The target was small ribosomal subunit protein uS8, an RNA-binding component of the ribosome. Its site spanned a lysine-rich helix, an adjoining loop and strands bearing aromatic side chains. All structures and outcomes described here were predicted, and none was measured.

Target sequence: MSVDTLSSAMIAIRNAEMIGKERCEVMATKLVGNVLKVMKNHGYIKGYEFVKEGIRSKFVVELTGNINNCGAIRPRFSSKVTEYEKYERRYLPARDFGILIVSTTKGVMSQKEARELGLGGVLLAFVY

Starting minibinder, 63 residues: SEFEKYVEYARIMLGDELSESQIVSAVRAIMEGGDEELANEIRRSVKEADPDGMLELLKKVLQ

Computed backbone of the complex, before any changes:
């Protein structure tokens, strides 16, 4: 996989936030949709809406200006519950500032939620 | 069409949970069945990007 849709979506969101846009469009995939849901639940975006334009399916993301930086994590490291702190230090600027978005057996969630459930997972993205 | 939009959204988000025929059948039953409250519920689940709510709704109709 040279370029994936999650990486492209996170770049589009970061760029839109940087220039102060109120919304941006990203390709609709299951993974992108699940990541956006976590971002919404943590207040980094206002919401997102599915839009079908002919053969193209998109999410229109409503931005709040609450994102300082975001991106996909490549490679997608697997993390034990006890290892989340290492990745938090690597990708986030401060303790309790921002989130890591992880894929677990119970779904896509923040590392905070995964820690509460005792679940390790695969790192997908960071947002702060 | 609205029907095609909702089927496509369900394919993307729920394709691991439901088969193509289940999705088409359930969405058709909701959208063409005349129950305005069900139609509003599916409309809301797509508008608010709530795939878990949509899954529960589609499963209910498929019973």
């Amino acid at each position: 996989m040279s370029v994936d849709t999650l990486s492209s979506a996170m770049i589009a969101i970061r760029n839109a936030e940087m220039i102060g846009k109120e919304r941006c469009e990203v390709m609709a995939t299951k993974l992108v949709g699940n990541v956006l849901k976590v971002m919404k639940n943590h207040g980094y975006i206002k919401g997102y809406e599915f839009v079908k334009e002919g053969i193209r399916s998109k999410f229109v993301v409503e931005l709040t200006g609450n994102i300082n930086n975001c991106g996909a994590i490549r490679p997608r490291f697997s993390s034990k519950v006890t290892e989340y702190e290492k990745y938090e230090r690597r990708y986030l600027p401060a303790r309790d500032f921002g989130i890591l978005i992880v894929s677990t057996t119970k779904g896509v969630m923040s590392q905070k939620e995964a820690r509460e459930l005792g679940l390790g997972g695969v790192l997908l993205a960071f947002v702060y | 069409s609205e029907f095609e939009k909702y089927v496509e959204y369900a394919r993307i988000m729920l394709g691991d949970e439901l088969s193509e025929s289940q999705i088409v059948s359930a969405v058709r039953a909701i959208m063409e069945g005349g129950d305005e409250e069900l139609a509003n519920e599916i409309r809301r689940s797509v508008k608010e990007a709530d795939p878990d709510g949509m899954l529960e709704l589609l499963k209910k109709v498929l019973q």

The binder's first helix lay against target Phe50 and reached Thr29 and Lys30, while a loop and the start of its fourth helix met target Tyr48 and Lys37. Each round made substitutions in the best binder so far, called the reference, and was judged against it.

Round 1 combined Glu8→Phe, Val46→Leu and Ala49→Leu. Glu8 had rested on target Phe50 and Lys52, Val46 in the third helix had grazed Phe50, and Ala49 in the loop had touched Tyr48. The variant underperformed in silico and had no reliable placement. Three larger side chains may have crowded the target's aromatic patch.

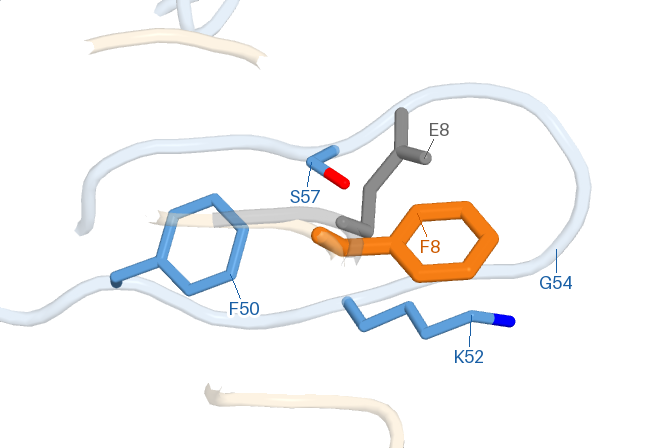
Glu8→Phe, with the old side chain in gray, the new one in orange, and target residues including Phe50 and Lys52 in blue. In every panel, a dashed line is a polar contact in that particular model; a bond that most other predictions lack is treated as absent in the text.

Round 2 introduced Pro51→Phe and Lys60→Arg in the fourth helix, where neither residue had held a steady target contact. The modelled interaction got stronger, and both substitutions were carried forward. Phe51 settled against target Gly33, Asn34 and Lys37, Arg60 stayed free, and binder Asp52 lost its salt bridge to Lys37. The ring plausibly covered the helix surface left open by the glycine, although it was not tested alone.

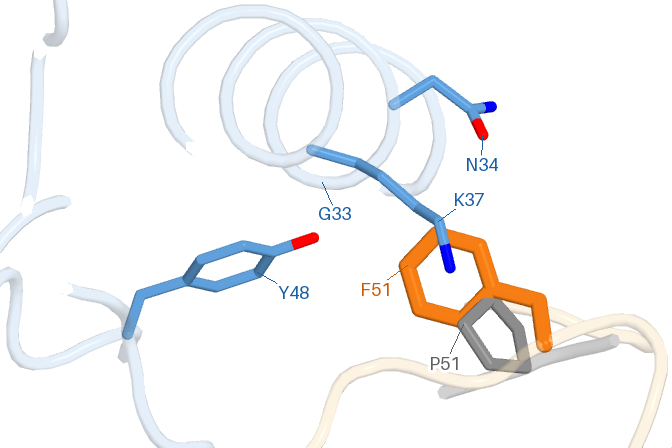
Pro51→Phe beside target Gly33, Asn34, Lys37 and Tyr48.

Round 3 tested Tyr9→Trp, Met13→Ser and Ala49→Tyr. In the first helix, Tyr9 had touched target Phe50, and Met13 had covered Lys30 and Gly33. Ala49 had met target Tyr48 and made a backbone hydrogen bond to Lys37. By the model, the variant was far less likely to bind. Its position was uncertain, perhaps because serine left a gap while the larger rings fitted poorly.

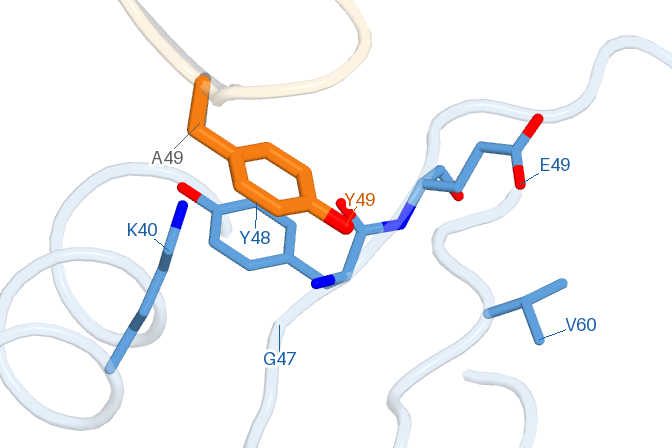
Ala49→Tyr overlaid on the earlier pose, near target Lys40, Tyr48 and Glu49.

In round 4, Met13→Leu and Asp16→Tyr replaced the methionine over target Lys30 and Gly33 and the aspartate salt-bridged to Lys30. This design underperformed heavily in silico, with no dependable pose. Tyrosine could not supply the charge pair, and branched leucine may have followed the surface less well than flexible methionine.

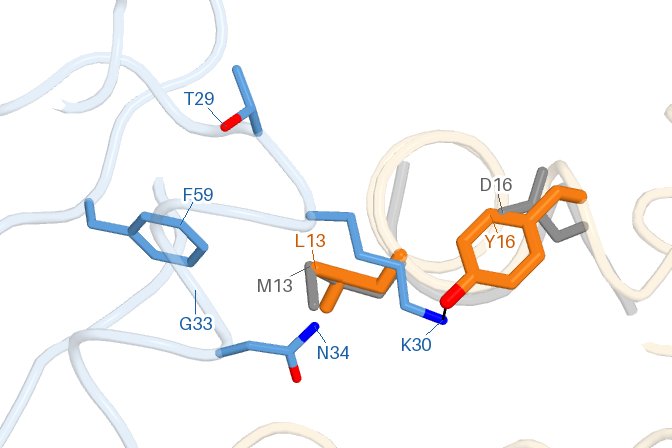
Met13→Leu and Asp16→Tyr near target Thr29, Lys30 and Gly33.

Round 5 paired Tyr9→Glu with Ile12→Asn. Both original residues had lain against target Phe50, with Ile12 also reaching Ala28 and Thr29. The modelled interaction got much weaker, and no clear arrangement emerged. Polar groups are costly to remove from water and probably made poor partners for the phenyl ring.

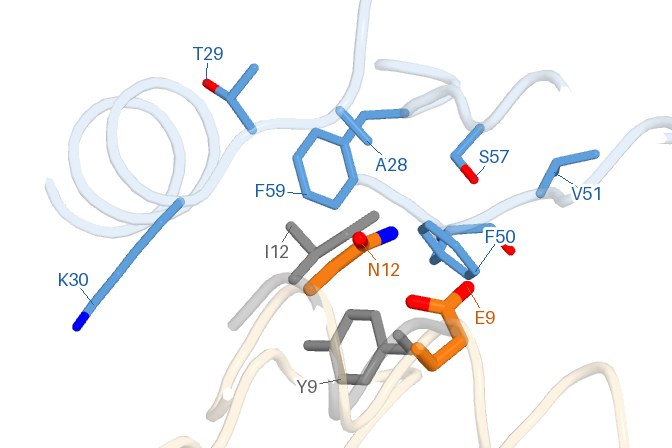
Ile12→Asn and Tyr9→Glu overlaid on the earlier pose, near target Ala28, Thr29 and Phe50.

Round 6 made Glu4→Gln, Lys47→Met and Phe51→Trp. Glu4 and Lys47 had only brushed target Lys52 and Tyr48, respectively, while Phe51 had covered Gly33, Asn34 and Lys37. The variant was less likely to bind, by the model. Gln4 remained marginal and Met47 had no steady partner, yet Trp51 kept the old contacts and added target Tyr48, and binder Asp52 regained its salt bridge. The contacts did not explain the decline.

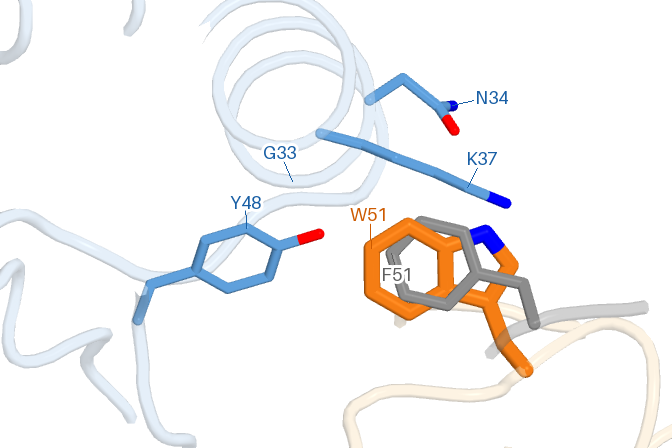
Phe51→Trp beside target Gly33, Asn34, Lys37 and Tyr48.

Round 7 brought Lys5→Glu and Glu8→Val to the first helix, where both residues had flanked target Phe50 and Glu8 had also met Lys52. In silico, the design underperformed by a wide margin and could not be placed reliably. Shorter side chains may have covered the ring less well, and valine offered no charge to complement the target lysine.

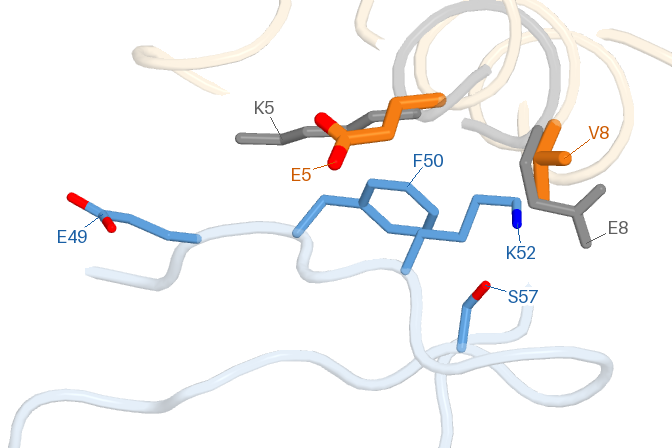
Glu8→Val and Lys5→Glu near target Glu49, Phe50 and Lys52.

Round 8 joined Glu8→Tyr, at the contact with target Phe50 and Lys52, to Met13→Ala, at the contact with Lys30 and Gly33. Binding became far less likely, by the model, and the pose was unresolved. Alanine probably fell short of the target helix, although the tyrosine could also have contributed.

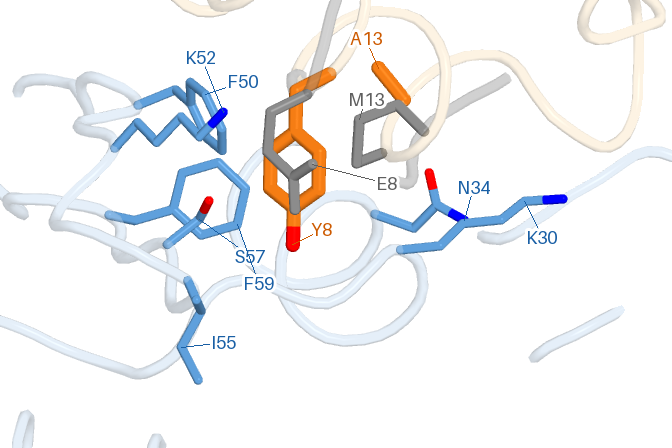
Glu8→Tyr and Met13→Ala near target Lys30, Phe50 and Lys52.

Round 9 tried Ile12→Glu and Met13→Tyr. These neighbours had together spanned target Ala28, Thr29, Phe50, Lys30 and Gly33. A much weaker modelled interaction resulted, without a trustworthy pose. Burying a charge beside a rigid new ring would be expected to disturb this closely packed surface.

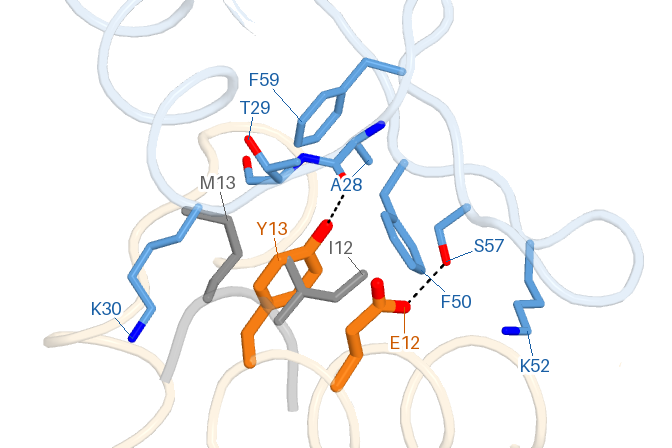
Met13→Tyr and Ile12→Glu near target Ala28, Thr29, Lys30 and Phe50.

In round 10, Tyr9→Ile and Ile12→Ser altered two partners of target Phe50, the second of which had also touched Ala28 and Thr29. The variant greatly underperformed in silico, and its placement was doubtful. Both side chains became smaller, which likely removed nonpolar cover from the ring.

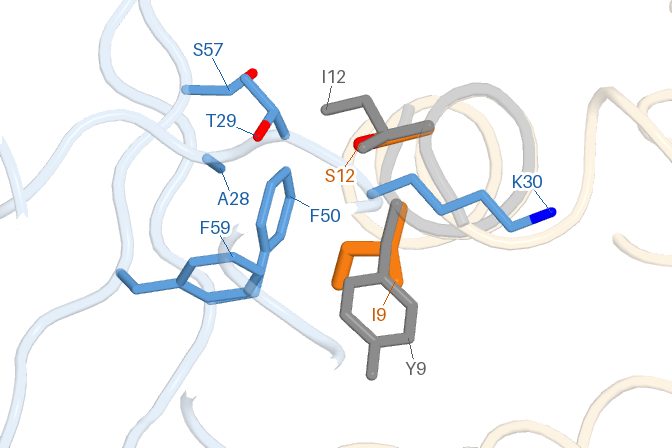
Ile12→Ser and Tyr9→Ile overlaid on the earlier pose, near target Ala28, Thr29 and Phe50.

Round 11 combined Tyr9→Leu and Ala49→Met. Tyr9 had rested on target Phe50, and Ala49 on Tyr48, with its backbone bonded to Lys37. The modelled interaction got much stronger, and this design became the reference. Leu9 still met Phe50, while Met49 kept the alanine's contacts and extended to target Glu49 and Phe50. Binder Glu48 lost a backbone hydrogen bond to target Lys40, and Phe51 lost contact with Lys37. Methionine's flexible reach probably outweighed these losses, though the two substitutions were not separated.

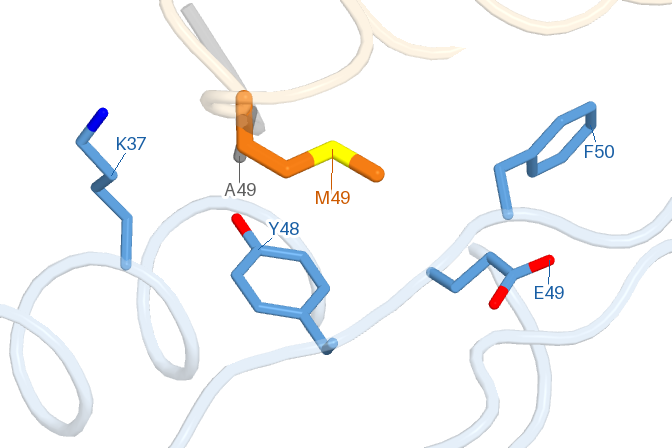
Ala49→Met beside target Lys37, Tyr48, Glu49 and Phe50.

Round 12 placed Gly33→Ser and Glu37→Lys in the binder's second and third helices, at positions without steady target contacts. The variant was about as likely to bind, by the model, and the reference was retained. Neither new residue engaged the target, which presumably explained the lack of effect.

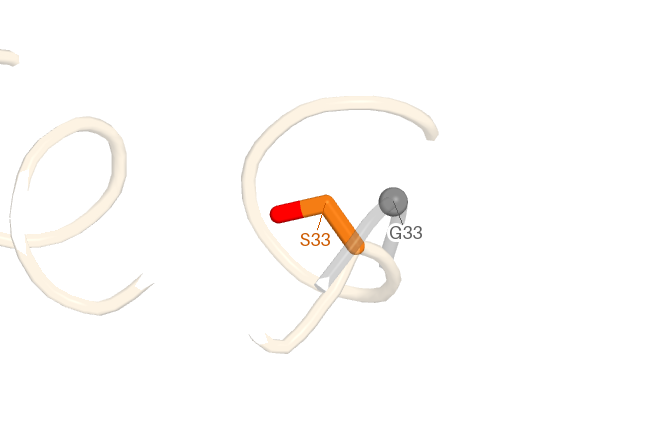
Binder Gly33→Ser, with no target residue close enough to be drawn.

Round 13 introduced Asp16→Trp, Glu48→Trp and Met49→Trp. Asp16 had paired with target Lys30, the other two had made backbone hydrogen bonds to Lys37, and Met49 had lain along Tyr48, Glu49 and Phe50. The design underperformed severely in silico and had no credible pose. Three bulky rings may have been hard to accommodate, compounding the loss of the charge pair.

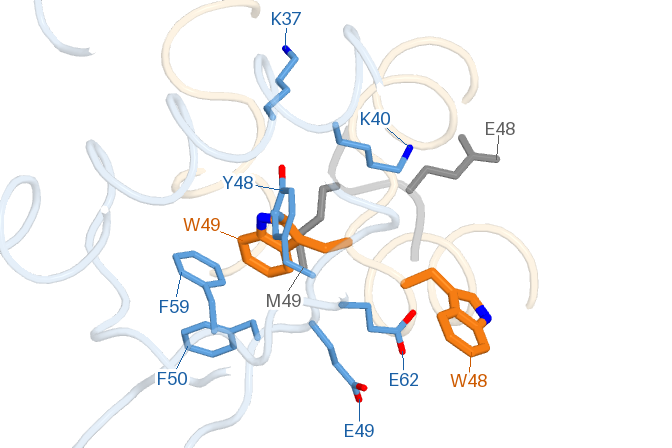
Met49→Trp and Glu48→Trp near target Lys37, Lys40, Tyr48 and Phe50.

Round 14 tested Glu8→Gln, Ile12→Pro and Asp16→Leu. Glu8 had met target Phe50 and Lys52, Ile12 had met Ala28, Thr29 and Phe50, and Asp16 had bridged to Lys30. The model rated binding far less likely and left the arrangement uncertain. Proline probably distorted the first helix, and leucine could not replace the salt bridge.

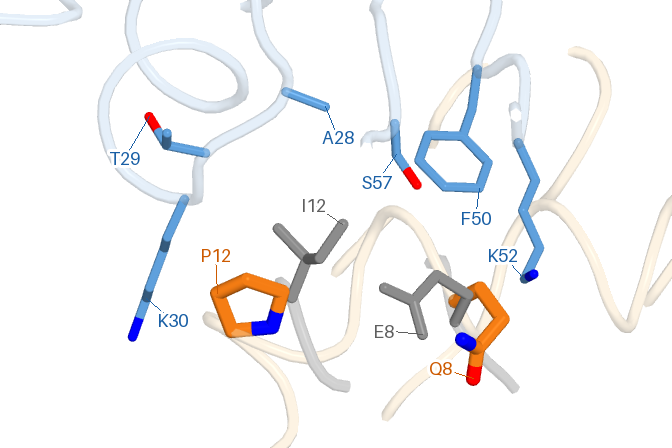
Ile12→Pro and Glu8→Gln overlaid on the earlier pose, near target Thr29, Phe50 and Lys52.

Round 15 made Leu9→Val, Ile12→Arg and Met13→Gln in the nonpolar cluster that had covered target Phe50, Ala28, Thr29, Lys30 and Gly33. The modelled interaction weakened sharply, with no settled pose. The cluster had probably become too polar, and arginine also brought positive charge near the target's lysines.

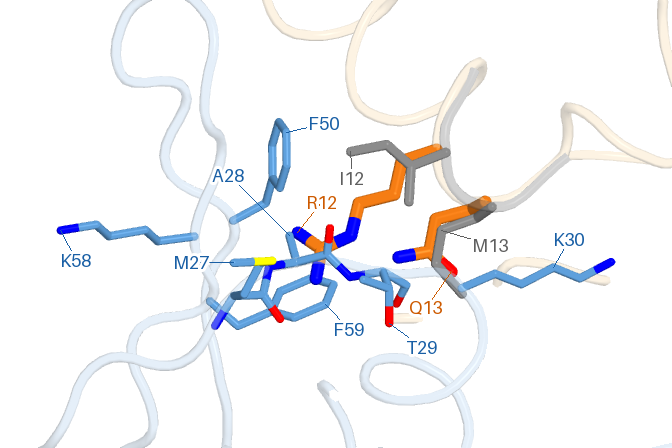
Ile12→Arg and Met13→Gln overlaid on the earlier pose, near target Thr29, Lys30 and Phe50.

Round 16 combined Leu9→Tyr, Glu20→Asp and Ala39→Ile. Leu9 had touched target Phe50, while the other two, in the second and third helices, had no steady target partners. The variant outperformed the reference in silico, and all three substitutions were kept. The restored Tyr9 hydrogen-bonded to target Tyr48 and nestled against Tyr48, Phe50 and Phe59. Binder Met49 moved from target Glu49 and Phe50 onto Leu36, Lys37 and Lys40, suggesting that tyrosine and methionine fitted well together. Asp20 and Ile39 stayed off the interface, although indirect contributions could not be excluded.

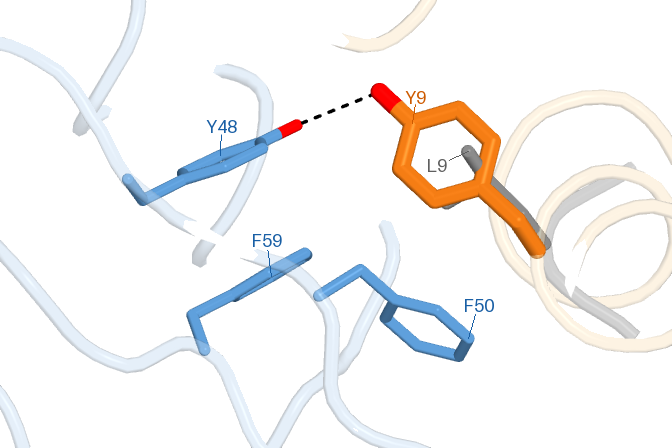
Leu9→Tyr beside target Tyr48, Phe50 and Phe59.

The round 16 design was the best overall and far outperformed the start in silico, with a confidently predicted interface. It carried Glu20→Asp, Ala39→Ile, Ala49→Met, Pro51→Phe and Lys60→Arg.

Final sequence: SEFEKYVEYARIMLGDELSDSQIVSAVRAIMEGGDEELINEIRRSVKEMDFDGMLELLKRVLQ

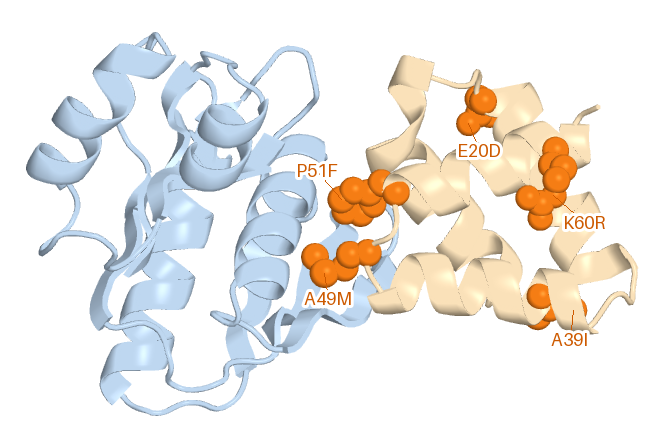
The whole final complex, with the target in pale blue, the binder in pale orange and side chains that differ from the start as orange spheres.

The predictions favored a binder that surrounded target Phe50 with Tyr9 and nonpolar Ile12, edged by the long side chains of Lys5 and Glu8. Leucine was also accepted at position 9, but tyrosine reached further into the aromatic patch when Met49 was present. Along the target helix, they favored flexible Met13 over Lys30 and Gly33, acidic Asp16 paired with Lys30, Met49 between that helix and target Tyr48, and Phe51 over Gly33, Asn34 and Lys37.

They disfavored designs with polar residues or proline at binder position 12, any tested replacement of Glu8, Met13 or Asp16, aromatic rings at 49, or tryptophan at 9 or 51. Because substitutions always came in groups, these preferences were inferred from combinations. Overall, the predictions favored keeping the first helix's contact face intact and extending it with moderately sized nonpolar side chains from the loop and fourth helix.